# Mutating a minibinder against the protease Prp

The target is the ribosomal processing cysteine protease Prp from endosymbiont GvMRE of Glomus versiforme, possibly a single domain of the full protein.

Target sequence: MIKVFYRLHENKKQFKYIKIQGHANSAPKGKDLVCAGISAIVNGVINFLQENYAEFCQISVLPAEIIINCSASNNKNLQLCLQMFFFQLKNVALSYPQYFQFFEKSGNLGNF

Starting binder, 86 residues: GLSPEEFREARRLLLRIHQGMGLSPDVEAALERVADDPDVSDESVRRQIASLRELLRQATDPVDKVALPVMIALLTAYLNGENDSF

Computed backbone of the complex, before any changes:
């Protein structure tokens, strides 16, 4: 199961935080494809953000967990990249909904 | 690492996702050539990475700027024999 947690700024459009956690379980052939696609999306986007927007977000990379914290930034181009990233995850989930859960975290607390 | 068959399927998945987002014609054509190339030798994949990096350097469209790094990351993971998990 791949779990996507996210929190929006008060404008309900821009991201404060995105966390991606877990694995698609290694089972049938179609599941291996989902793991490969998600890994490419995550790693491609993380590398791009680290090269171009490292000053505007904090990125944590752990086994089976990625955290993008941009709560202190409203950079327009960073937010566009995050919106596109979220859309990529949603598009995979449309084809393979059994492997994904999306959770919006509400509230204005400083915690993740 | 990815098997050659998993690699072929993953390229097609990424192409489909980004086509739905609205790629520019030149980037779409380049990603299609990569996704459909039966030659998955290290030399071929390295040339594809170099070609996509040049397109990324020139890219101005937001969809292209997201799609190109993603395909490059898949190709790089295949060359390195890396796991398909983050």
């Amino acid at each position: 199961m791949i779990k996507v947690f996210y929190r929006l700024h008060e404008n309900k459009k821009q991201f404060k935080y995105i966390k991606i956690q877990g694995h698609a379980n290694s089972a049938p052939k179609g599941k291996d494809l989902v793991c490969a696609g998600i890994s490419a999306i995550v790693n491609g986007v993380i590398n791009f953000l680290q090269e171009n927007y490292a000053e505007f977000c904090q990125i944590s990379v752990l086994p089976a967990e990625i955290i993008i914290n941009c709560s202190a930034s409203n950079n327009k181009n960073l937010q566009l990249c995050l919106q596109m990233f979220f859309f990529q995850l949603k598009n995979v989930a449309l084809s393979y909904p059994q492997y994904f859960q999306f959770f919006e975290k509400s509230g204005n607390l400083g915690n993740f | 690492g990815l098997s050659p068959e998993e690699f072929r399927e993953a390229r097609r998945l990424l192409l489909r996702i980004h086509q739905g987002m609205g790629l520019s014609p030149d980037v779409e054509a380049a990603l299609e050539r990569v996704a459909d190339d039966p030659d998955v030798s290290d030399e071929s994949v390295r040339r594809q990475i170099a070609s996509l990096r040049e397109l990324l350097r020139q890219a101005t469209d937001p969809v292209d700027k997201v799609a190109l790094p993603v395909m490059i990351a898949l190709l790089t993971a295949y060359l390195n024999g890396e796991n398909d998990s983050f």

The site is a largely helical face of the target, including A36, A40, I41, G44, F48, M84 and Q88, bordered by loops and strands. The binder meets it with helices 1 and 4 and both ends of its chain. Every structure and effect on binding here is computed, not measured. Each design mutates the incumbent, the best binder so far.

## 1. A73D

A73D is a probable impairment to binding. Binder A73, in helix 4, rests against target N43, and with aspartate there the complex cannot be modelled reliably. A larger, charged group may be hard to accommodate so close to the target helix.

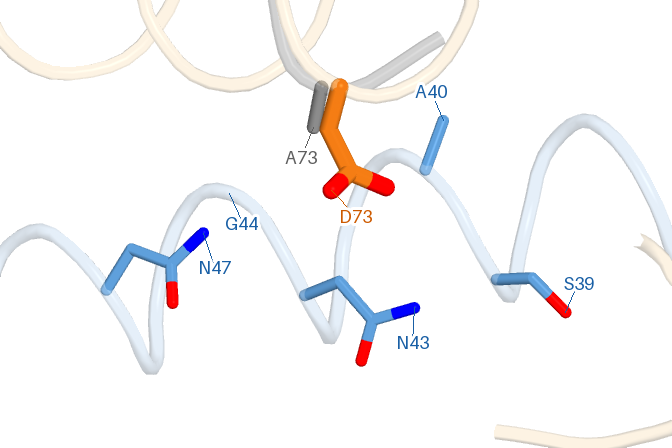
A73D near target A40, N43 and G44, with the old side chain gray, the new one orange and target residues blue. Only one of the repeated predictions is pictured each time, with dashes for its possible hydrogen bonds; a bond that most other predictions lack is treated as absent in the text.

## 2. F86I

The F86I variant is predicted to bind more weakly than the incumbent. The binder's terminal F86 nestles among target I20, S39, V42, A64 and I66, and forms a backbone hydrogen bond with A64. Isoleucine yields no dependable placement. It is still hydrophobic, but probably cannot fill the space the ring occupies.

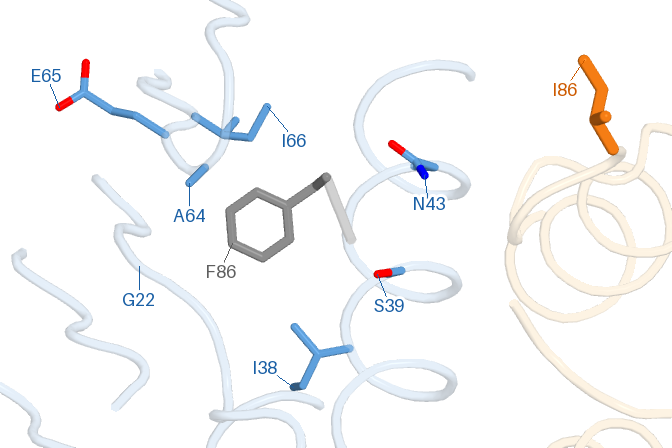
F86I, laid onto the earlier design's pose, near target I38, S39, A64 and I66.

## 3. H18N

With H18N, the predicted grip on the target is far tighter. Binder H18, in helix 1, both hydrogen-bonds to target Q88 and presses against it, whereas asparagine keeps only the bond. Binder R16 gains a backbone hydrogen bond with target N91, and binder I17 reaches target G37 and I41. Binder L14 and V66 release target I41 and Q88, respectively.

The smaller polar side chain may let helix 1 settle more favorably. H18N joins the incumbent.

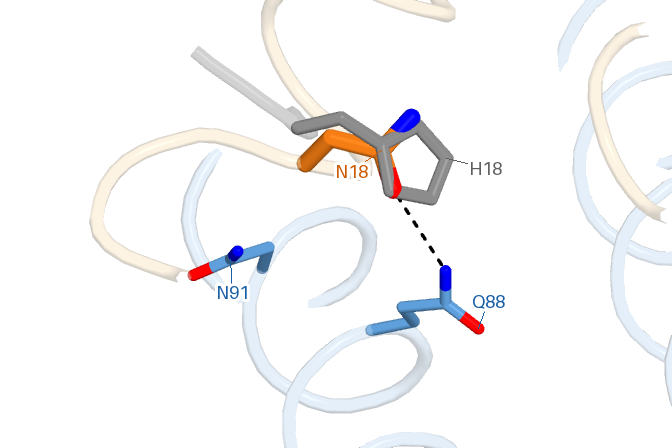
H18N beside target Q88 and N91.

## 4. D84P

D84P is a probable major setback. Binder D84, in the tail, hydrogen-bonds to the backbone of target G30 and lies against G30 and C35. The proline variant has no convincing bound arrangement. Proline lacks the carboxylate and restricts the backbone, and either could unseat the tail.

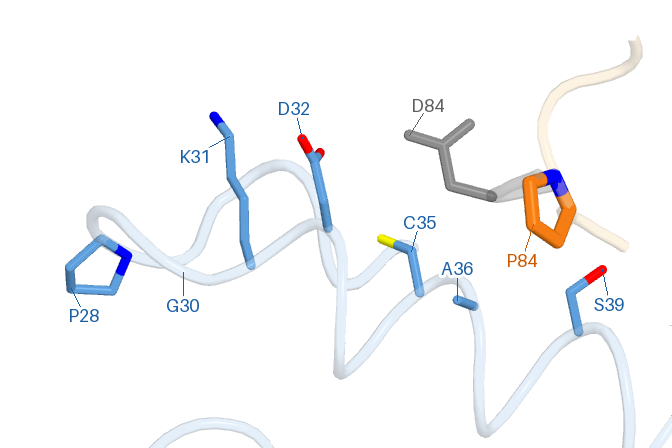
D84P near target G30, D32, C35 and A36.

## 5. A73R

Against the incumbent, A73R is expected to bind much more weakly. Binder A73 now touches target A40 as well as N43, and arginine leaves the docking uncertain. Both charges have fared poorly here, suggesting a shortage of room or a cost to burying either one.

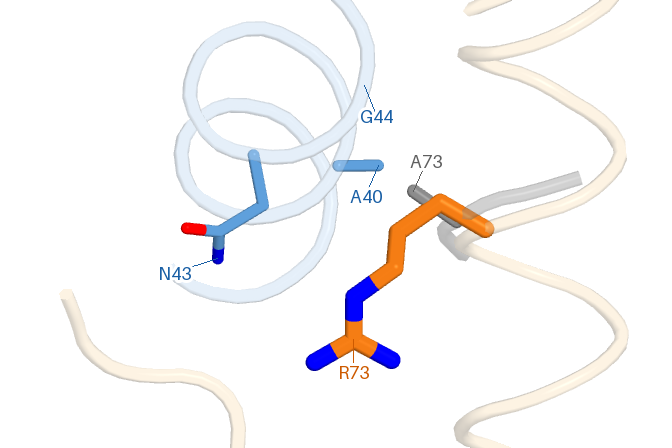
A73R facing target A40, N43 and G44.

## 6. L13V

L13V loosens the modelled hold considerably. Binder L13, in helix 1, only grazes target L33, G37 and Y96, yet the valine variant finds no reliable position. Such light contacts hardly explain the loss. Valine's shorter reach and lower helix propensity may contribute.

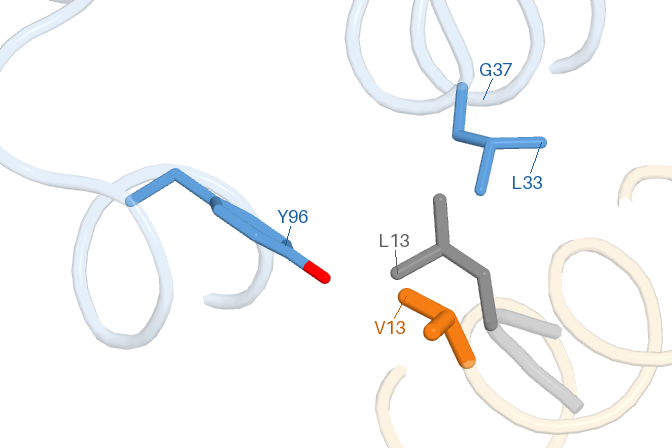
L13V, laid onto the earlier design's pose, near target L33, G37 and Y96.

## 7. V70I

For V70I, the prediction is a large impairment. Binder V70, in helix 4, sits against target A40 and I41, while isoleucine gives no trustworthy complex. The mutation adds just one carbon, so the fit between these helices appears very tight.

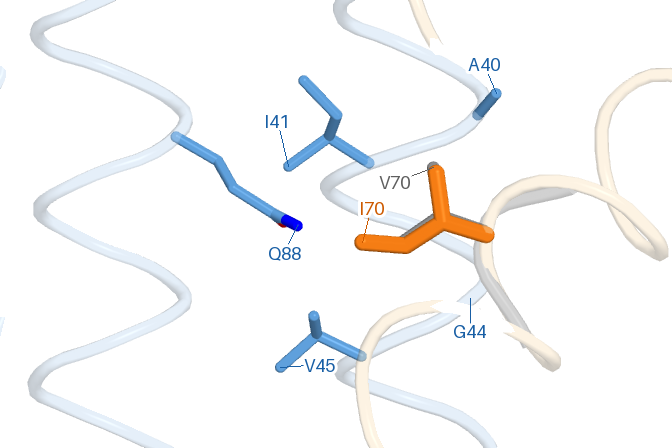
V70I near target A40, I41 and G44.

## 8. M21L

The M21L variant and the incumbent are predicted to bind about equally. Binder M21, in the loop after helix 1, leans on target M84, F87 and Q88, and leucine keeps all three contacts. A similarly sized hydrophobic group seems to suffice. The incumbent retains methionine.

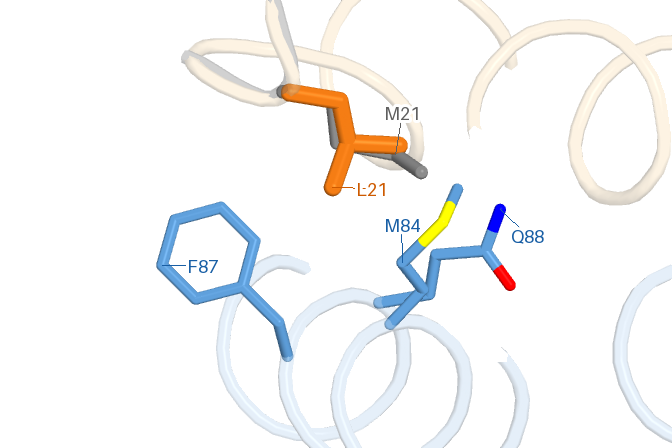
M21L against target M84, F87 and Q88.

## 9. M21I

M21I has a far looser computed grip. Methionine's contacts with target M84, F87 and Q88 give way to an unresolved binding mode. Since leucine is tolerated, shape is the likely issue: isoleucine branches right beside the backbone, which may crowd the binder loop or misdirect the side chain.

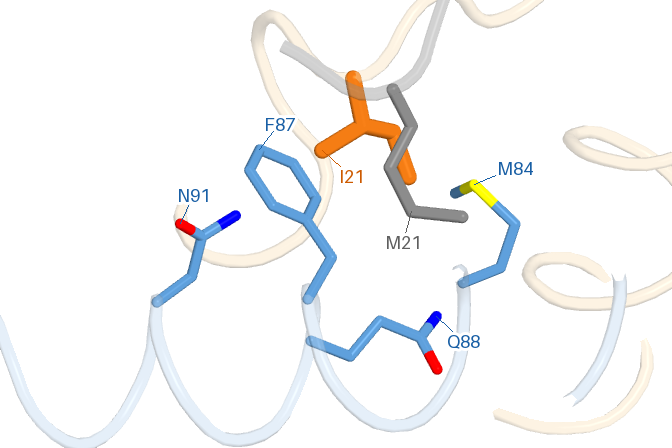
M21I near target M84, F87, Q88 and N91.

## 10. S51R

S51R is a probable improvement. Neither serine nor arginine at this position in binder helix 3 makes a lasting contact with the target, and the only other change is that binder F86 loses touch with target S39. The contacts do not explain the gain, though an effect on the binder's own fold is possible. S51R is carried forward.

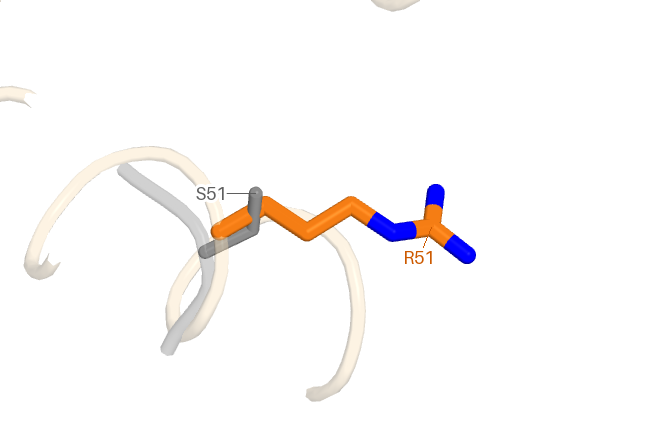
S51R, with no target residue close enough to be drawn.

## 11. R53K

Binding is expected to be about the same with R53K. Binder position 53, also in helix 3, has no persistent target partner before or after, and the positive charge is preserved. Binder F86 drops its contact with target I38 at no evident cost. The incumbent keeps arginine.

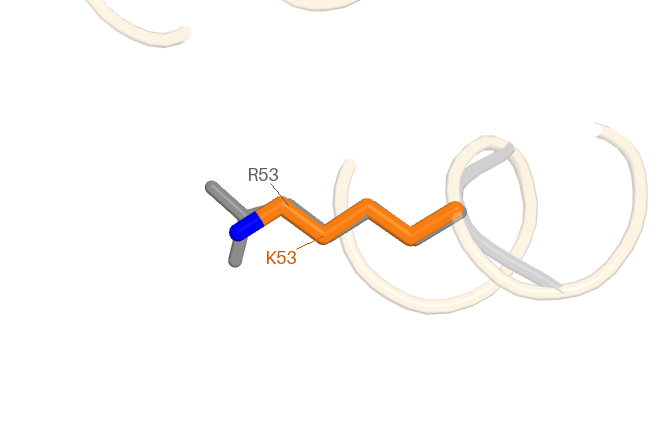
R53K, with no target residue within drawing range.

## 12. A73R

On the incumbent that now carries S51R, A73R has a much weaker predicted hold. Binder A73 rests on target A40, and arginine again prevents a credible placement. The repeat supports the idea that this spot needs a small, uncharged residue.

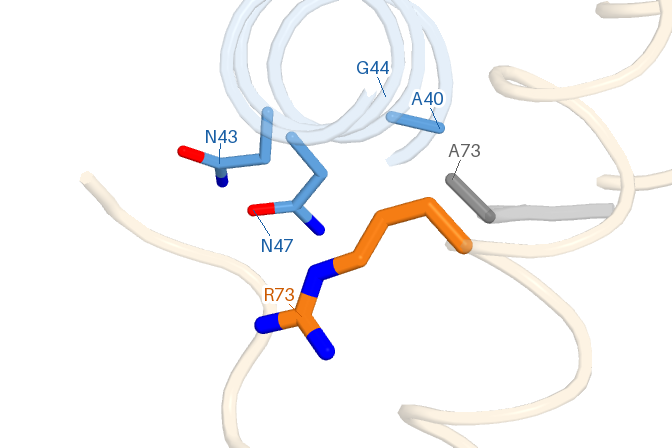
A73R near target A40, N43, G44 and N47.

## 13. P69A

P69A is a probable large loss. Binder P69, in helix 4, covers target G44 and F48, but alanine reaches only F48. Helix 1 contacts also rearrange: binder L14 replaces I17 against target G37 and I41, I17 meets target N91, and binder R16 loses its backbone hydrogen bond with N91.

This undoes several changes that came with H18N. The proline ring may seat the binder by filling the space above the target's glycine.

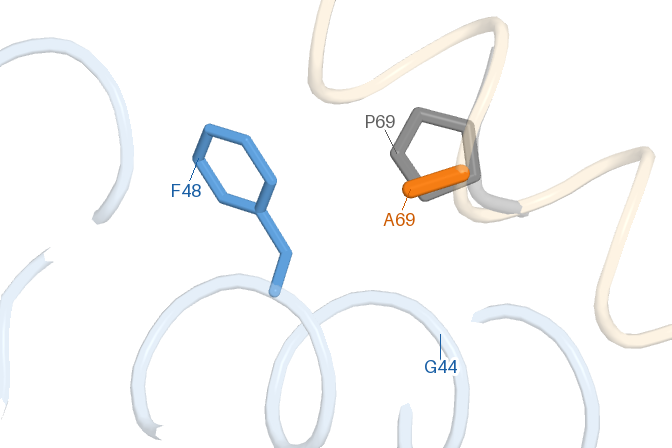
P69A opposite target G44 and F48.

## 14. N83E

The N83E variant is modelled as far weaker than the incumbent. Binder N83, in the tail, merely brushes target C35, A36 and S39, and with glutamate the binding geometry is in doubt. Those faint contacts explain little, but a new negative charge near target D32 and binder D84 could be repulsive.

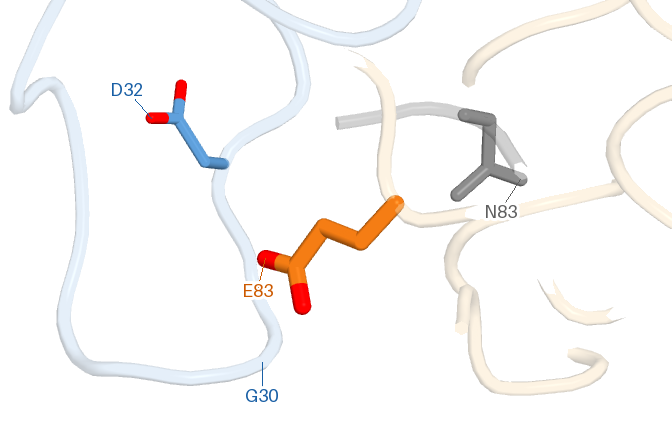
N83E near target G30 and D32.

## 15. K65I

K65I greatly slackens the predicted grip. Binder K65, in helix 4, lies against target F48, whereas isoleucine produces no well-defined complex. Lysine's long, flexible chain can drape over an aromatic ring while keeping its charge in water, which a short, branched residue probably cannot mimic.

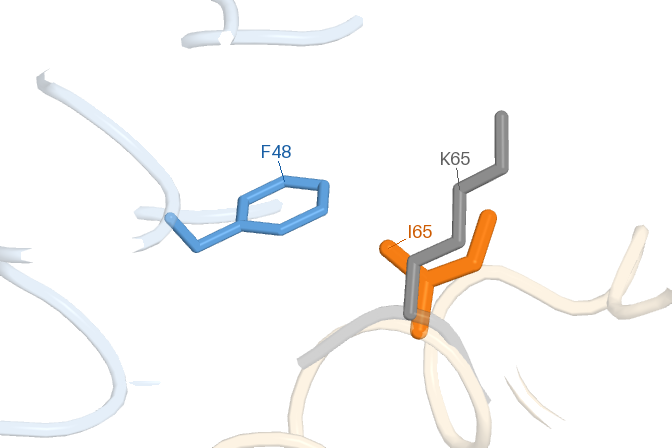
K65I beside target F48.

## 16. V66L

V66L is a probable severe impairment. Binder V66, in helix 4, fits against target C81 and M84, and the leucine variant cannot be placed with confidence. As at binder position 70, one extra carbon and a different shape seem more than the space allows.

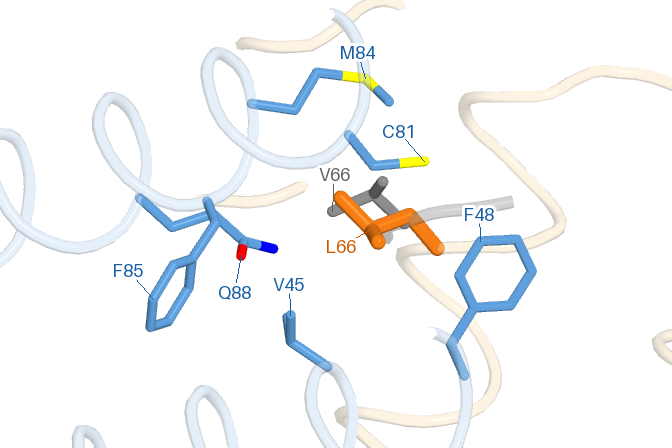
V66L near target F48, C81, M84 and F85.

## 17. A67E

Compared with the incumbent, A67E is expected to bind far less tightly. Binder A67, in helix 4, just skims target Q88, and glutamate leaves no settled bound structure. It may push bulk and charge into a narrow gap, perhaps disturbing the bond between target Q88 and binder N18.

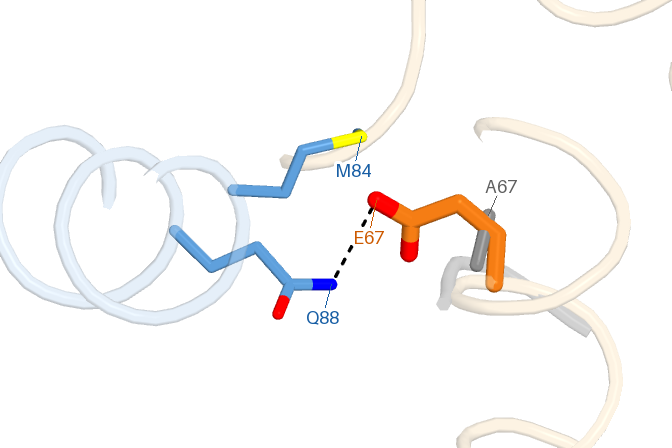
A67E near target M84 and Q88.

## 18. L2F

L2F tightens the predicted grip. Binder L2, in the N-terminal loop, touches only target A36, while phenylalanine also reaches G30 and K31. Binder G1 gains a backbone hydrogen bond with target K31. Binder E6 now lies against K31 and forms a salt bridge with it, no longer sitting close to the like-charged target D32.

The broader ring plausibly anchors the N terminus on this target loop. L2F is kept.

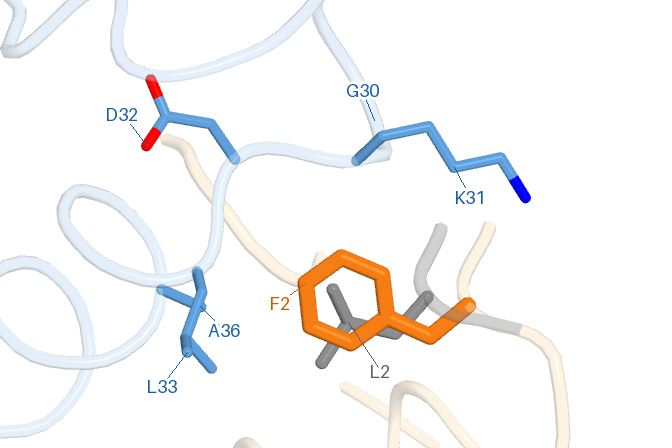
L2F near target G30, K31, D32 and A36.

## The final design

The best design carries L2F, H18N and S51R. It has a confidently modelled interface and is predicted to bind far better than the starting binder.

Final sequence: GFSPEEFREARRLLLRINQGMGLSPDVEAALERVADDPDVSDESVRRQIARLRELLRQATDPVDKVALPVMIALLTAYLNGENDSF

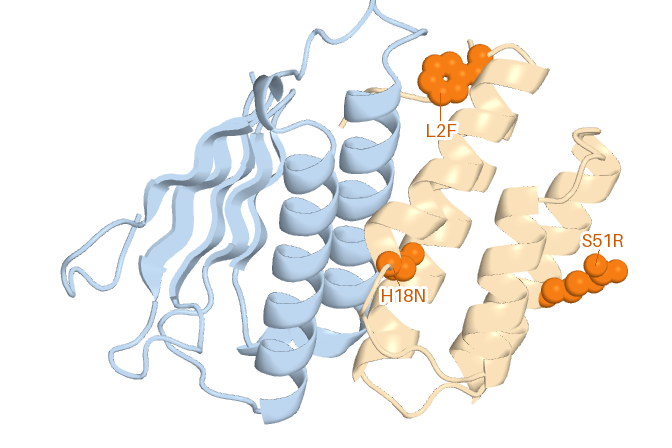
The final complex, with the target pale blue, the binder pale orange and the side chains that differ from the start as orange spheres.

## What this target wants

The predictions favor compact, closely fitted side chains along binder helix 4: V66 against target C81 and M84, P69 over G44 and F48, V70 on A40 and I41, and A73 by A40 and N43. They also favor a small A67 and the long K65 beside target F48.

Around that core, they favor aromatic rings at both ends, with binder F2 on the target's G30–K31 loop and F86 among target I20, V42 and I66. The preferred polar partners are binder N18 for target Q88 and binder D84 for the backbone around target G30. Leucine suits binder position 13, and methionine or leucine suits 21. Arginine is favored at 51 for reasons the interface does not reveal.

The computed results argue against enlarging binder positions 66 and 70, adding bulk and charge at 67 or 73, and trimming P69 or F86. They also disfavor the β-branched residues tried at 13, 21 and 65, glutamate at 83 and proline at 84.